Designing a minibinder against a Rhodovulum GNAT family acetyltransferase

The surface this binder covers on its target, a GNAT family acetyltransferase from Rhodovulum, spans helices, strands and loops, and mixes acidic side chains with aromatic and aliphatic ones. The binder has 63 residues in three helices. All structures and effects on binding described here are computed, not measured.

Target sequence: MTVIRAARPQYAPAMAFLLNRVIAEGGSTAIEHPVTQDDMLTWMQDAPDRSCWHVALSQAGDLAEFQWAEPHPGLPRDAADIASFVCADHRQRGTGTELFQLTQAACRAHGYRWINAAIRSDNAGGLRFYARLGFTTWKTDPDARLCNGQVTGKTYKRFDL

Starting binder: MDELKRRAEARMIKYLAMYGPEVDERYIDYIIEELVERNPEIDEDLVKEIRYELKKLMEEYLQ

Each variant makes one change to the baseline, the best binder so far.

On a budget that covers only improvements in binding, does K14Y qualify?

Result: It qualifies; predicted binding goes up, and K14Y enters the baseline. In helix 1, the lysine lies against target W43 and forms salt bridges with target D46 and E70. Tyrosine trades those bridges for packing against target I31, W43 and W68, a hydrophobic patch that probably suits a ring better. The binder also shifts, bringing its R11 against target W43.

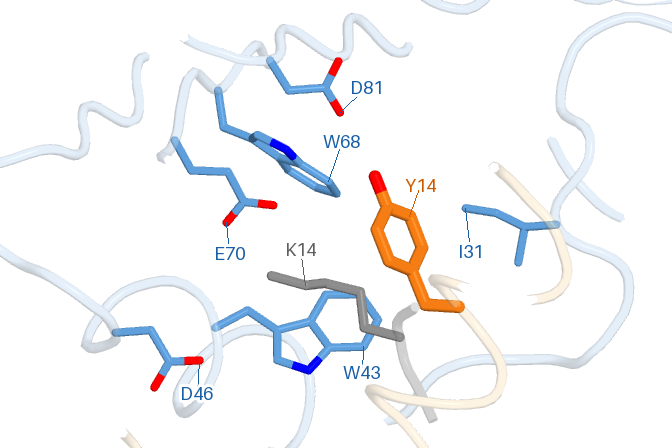
Binder change K14Y, with the old side chain gray, the new one orange, and target residues including I31, W43 and W68 blue. These views use one predicted model apiece and draw its polar contacts as dashes; some don't hold up in repeat predictions, and the text doesn't count them.

Is R11N likely to be harmful to binding?

Result: Yes, it is predicted to be very harmful. This helix 1 arginine rests on target W43 and pairs with target D46 and E70. With asparagine, which is short and neutral, no reliable bound arrangement emerges, suggesting that reach or charge matters.

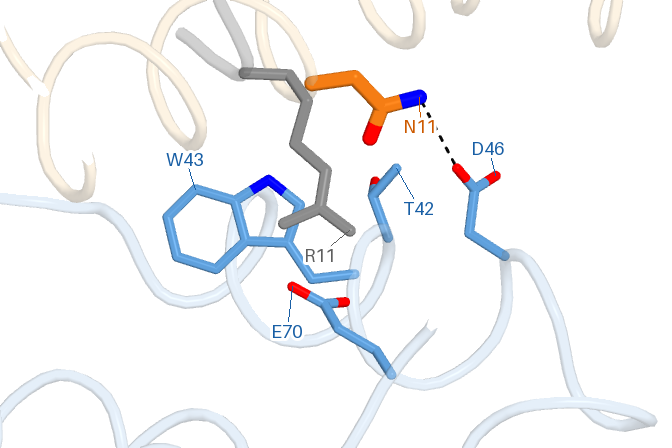
Binder change R11N beside target T42, W43, D46 and E70.

With R11E, is binding tightened or loosened?

Result: Greatly loosened, by the look of the prediction. The binder cannot be placed with confidence. Glutamate would put a negative charge where arginine pairs with target D46 and E70, so repulsion is a plausible cause.

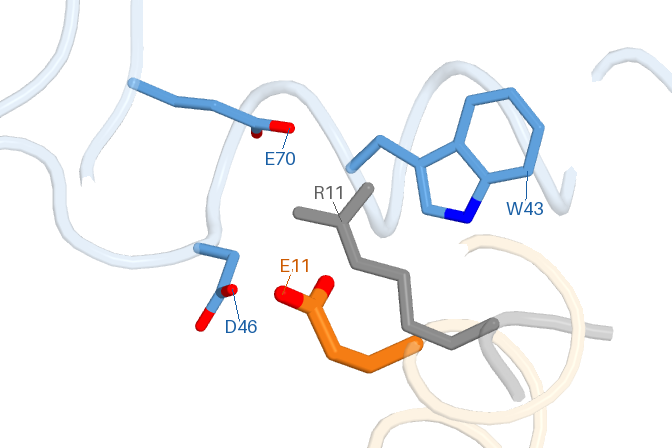
Binder change R11E beside target W43, D46 and E70.

If we swap in R11Y, does the binder hold on any differently?

Result: Yes, its predicted hold is far weaker, and its position becomes uncertain. A ring could in principle lie against target W43, but it cannot replace arginine's salt bridges.

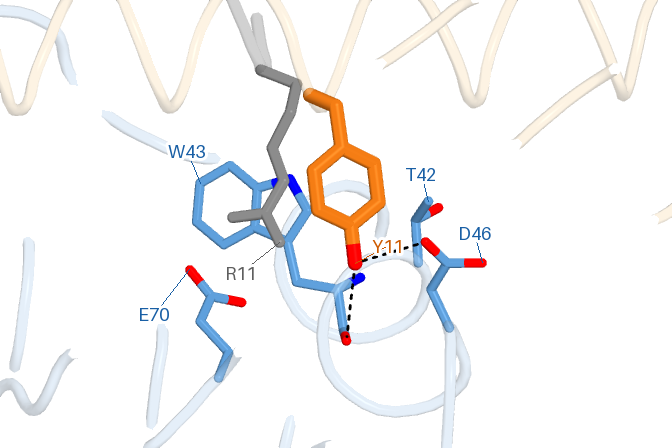
Binder change R11Y near target T42, W43, D46 and E70.

If only improvements are worth keeping, does R6Q qualify?

Result: It doesn't; predicted binding drops sharply. Binder R6, early in helix 1, forms salt bridges with target D38 and D39. Glutamine yields no convincing complex, perhaps because it removes positive charge beside this acidic pair.

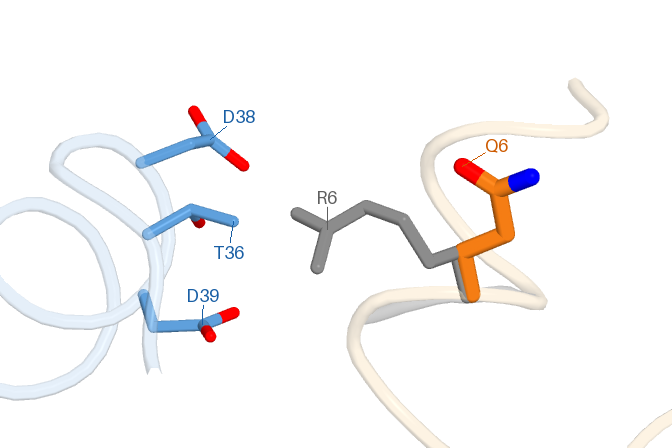
Binder change R6Q, laid onto the earlier design's pose, with target T36, D38 and D39.

Is Y27L likely to harm binding?

Result: Yes, severe harm is predicted. From helix 2, the tyrosine hydrogen bonds to target H72 and lies along the target loop of H72, P73 and G74. Leucine has neither ring nor hydroxyl, which may explain why the variant finds no dependable placement.

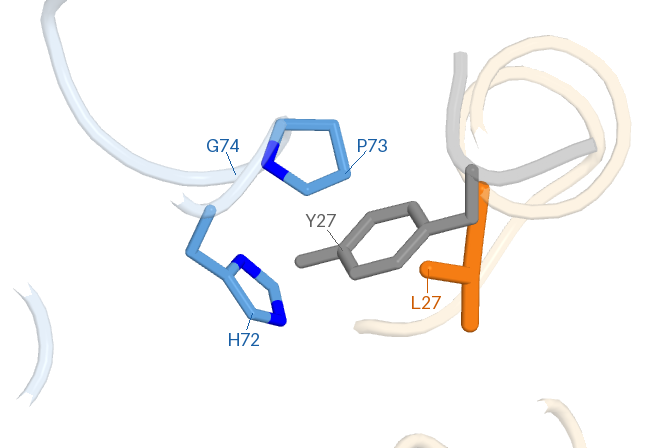
Binder change Y27L beside target H72, P73 and G74.

Does E22R tighten or loosen binding?

Result: It loosens modelled binding greatly. The glutamate, in the loop after helix 1, forms a salt bridge with target K139. Reversing the charge may turn attraction into repulsion, though there is no trustworthy bound structure to confirm this.

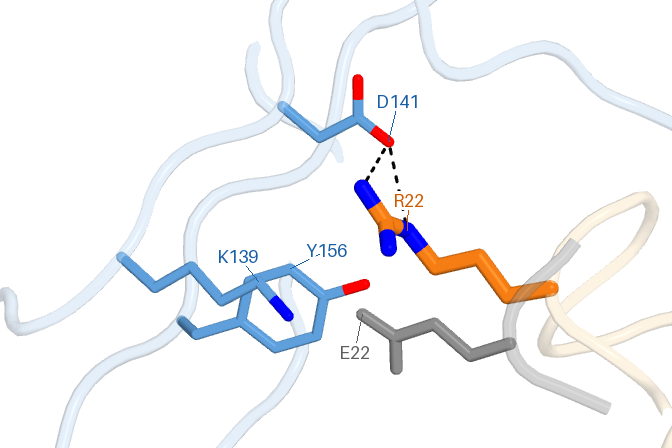
Binder change E22R near target K139, D141 and Y156.

With E34R swapped in, does the binder's hold change?

Result: Yes, it is predicted to hold on far better, and E34R joins the baseline. The helix 2 glutamate hydrogen bonds to the backbone of target A47 but sits against target D46, another negative charge. Arginine still touches D46 and hydrogen bonds to its backbone. Replacing repulsion with a complementary charge probably explains the gain.

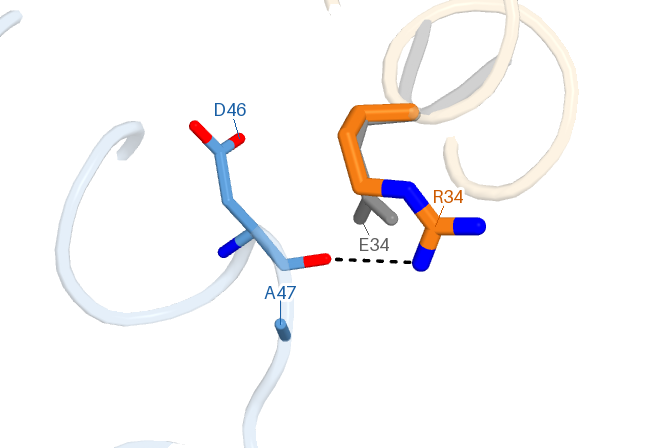
Binder change E34R beside target D46 and A47.

Does A10S earn a place in a budget reserved for improvements?

Result: It doesn't; predicted binding is about flat, so alanine stays. In helix 1, alanine only grazes target D39 and W43. Serine adds a hydrogen bond to D39, which may merely repay the cost of shedding water.

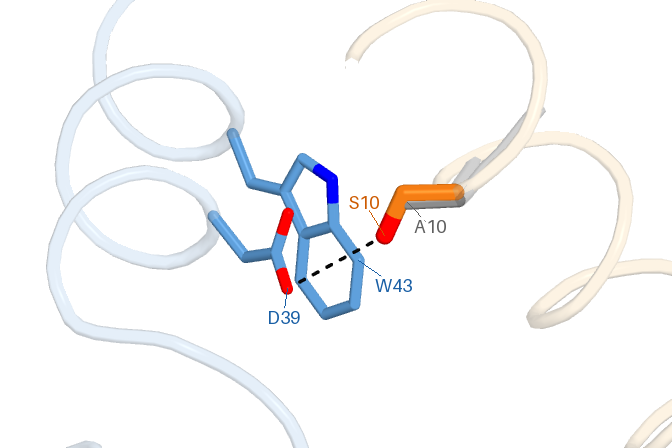
Binder change A10S beside target D39 and W43.

Is Y27I likely to be harmful?

Result: Yes, predicted binding falls. Isoleucine keeps contact with target P73 but loses target H72 and G74, and binder Y15 also comes away from P73. Like leucine, it seems unable to cover this loop as tyrosine does.

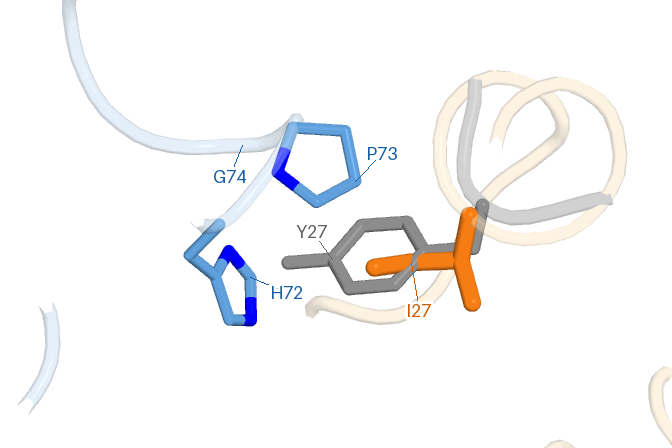
Binder change Y27I near target H72, P73 and G74.

With E34R in the baseline, does R11N tighten or loosen binding?

Result: It loosens it greatly, according to the prediction. Asparagine hydrogen bonds to target W43 and D46, replacing arginine's packing and its salt bridges to target D46 and E70. Binder R6 and R7 also lose their bridges to target D38. The new contacts, including a hydrogen bond from binder Y14 to target E70, apparently cannot compensate.

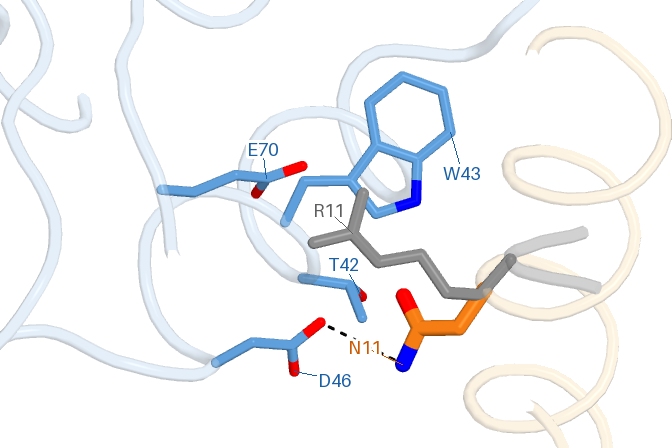
Binder change R11N with target T42, W43, D46 and E70.

If we swap in R6K, does the binder hold on any differently?

Result: Not really; the predicted hold is much the same, and arginine stays. Lysine loses the bridges to target D38 and D39 and has no lasting contact, while binder R7 switches its bridge from D38 to D39. Set beside R6Q, this suggests that positive charge matters more here than a particular pairing.

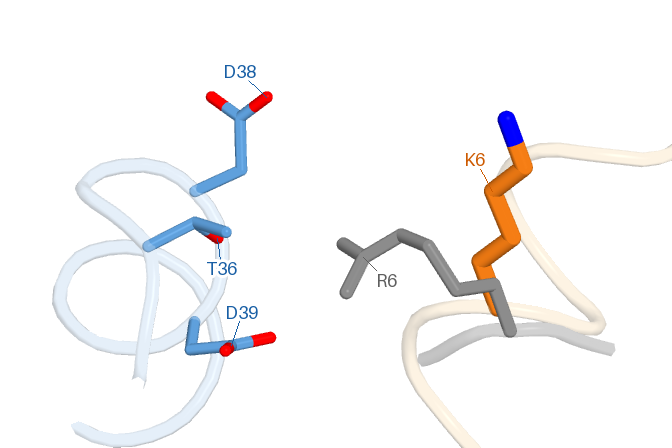
Binder change R6K near target T36, D38 and D39.

If only stronger binding justifies a change, does Y30W qualify?

Result: It doesn't; computed binding stays about level. The helix 2 tyrosine touches target P73, and tryptophan reaches target A47 and P71 as well. The contacts do not explain why this broader packing brings no gain.

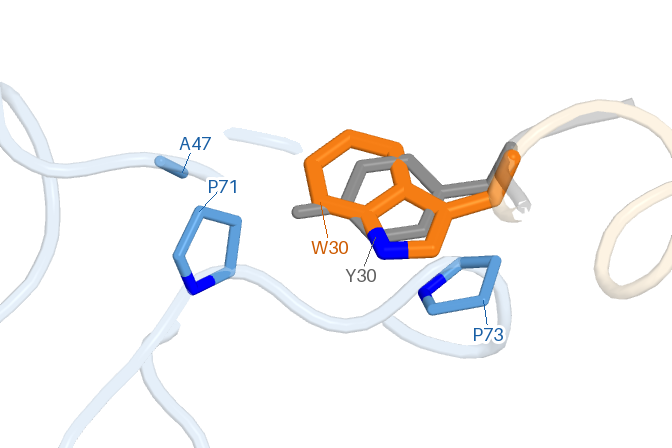
Binder change Y30W beside target A47, P71 and P73.

Is I13K likely to harm binding?

Result: No, it is predicted to be neutral, and the baseline stands. The helix 1 isoleucine rests against target H33, which lysine only brushes. That contact seems to contribute little.

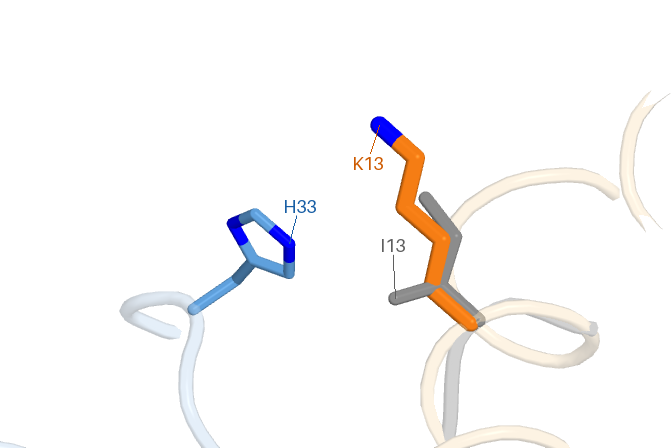
Binder change I13K beside target H33.

With A8G, is binding tightened or loosened?

Result: Tightened, by the look of the model, and A8G is carried forward. Neither residue at this helix 1 position makes lasting contact with the target. The binder shifts, so that its Y14 gains target L19 and I23 and its A17 meets I23, while its R6 and R7 lose their bridges to target D38. Better hydrophobic packing may be the benefit, but the contacts do not show why glycine, which usually destabilizes helices, brings it about.

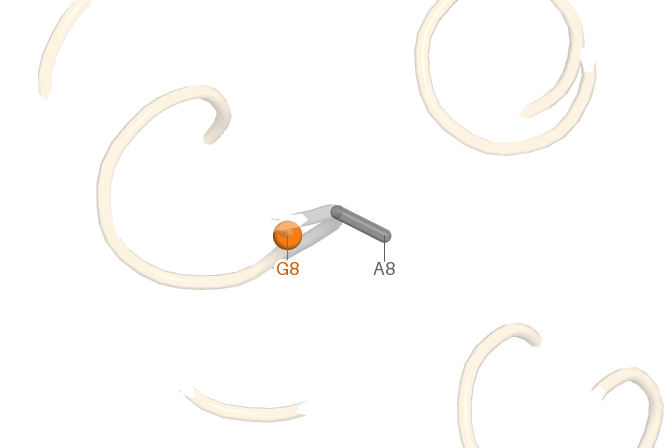
Binder change A8G, with no target residue close enough to be drawn.

If we swap in Y14K, does the binder's hold change?

Result: Yes, its predicted hold is far weaker. Lysine still touches target W43 and W68 and pairs with target E70, but gives up target L19 and I23. The binder shifts, and its R11 loses both W43 and E70. This reversal supports the idea that the site suits a ring better than a charge.

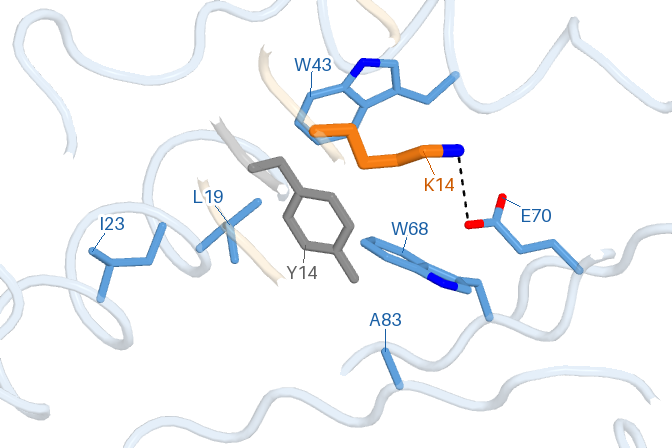
Binder change Y14K among target L19, I23, W43, W68 and E70.

On a budget limited to improvements, does R11L qualify?

Result: It doesn't; expected binding falls steeply, with no credible bound arrangement. In this baseline, arginine lies against target W43 and pairs with target E70. Leucine offers hydrophobic surface but, like the other replacements here, lacks the positive charge that seems necessary.

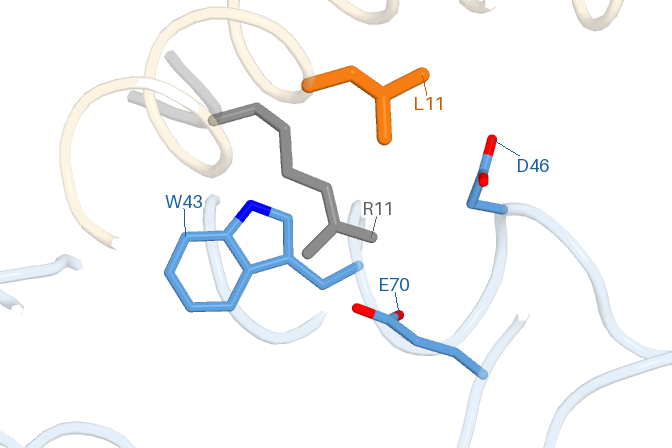
Binder change R11L near target W43, D46 and E70.

With E34R and A8G in place, is Y27L likely to be harmful?

Result: Yes, it is predicted to be very harmful. Leucine retains only target P73, losing the hydrogen bond to target H72 and the packing on H72 and G74. Binder Y15 also loses P73, so the tyrosine may help seat its neighbour against this loop.

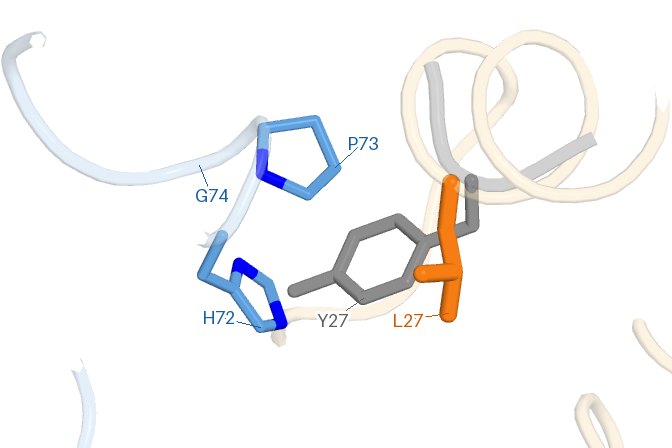
Binder change Y27L with target H72, P73 and G74.

The best design overall carries A8G, K14Y and E34R. It is predicted to bind far better than the starting binder, with a confidently modelled interface.

Final binder: MDELKRRGEARMIYYLAMYGPEVDERYIDYIIERLVERNPEIDEDLVKEIRYELKKLMEEYLQ

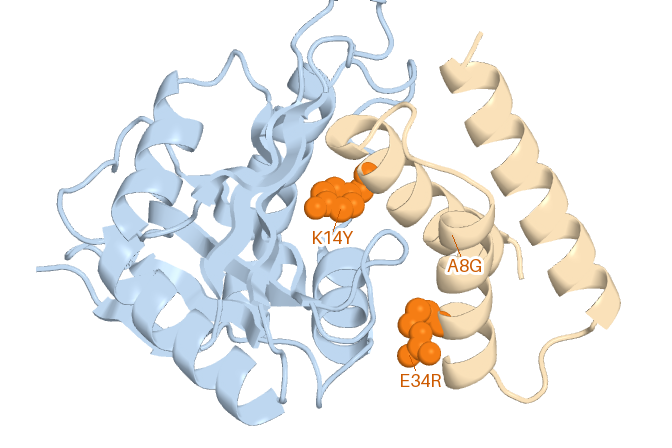
The whole final complex, with the target pale blue, the binder pale orange, and side chains that differ from the start as orange spheres.

The predictions favor a binder that combines aromatic packing with positive charge facing the target's acidic residues. They favor tyrosine at binder position 14, against target L19, I23, W43 and W68, and at position 27, along target H72 to G74. Arginine suits position 11, by target W43 and E70, and position 34, by target D46, while position 6 accepts arginine or lysine. Glycine at position 8 appears to help indirectly, and the changes tried at 10, 13 and 30 make little difference.

The predictions argue against neutral or acidic replacements at binder position 11, glutamine at 6, lysine at 14, branched aliphatic side chains at 27 and glutamate at 34. Positive charge does not suit every site: at binder position 22, which ends up hydrogen bonded to target Y156, they strongly favor glutamate over arginine.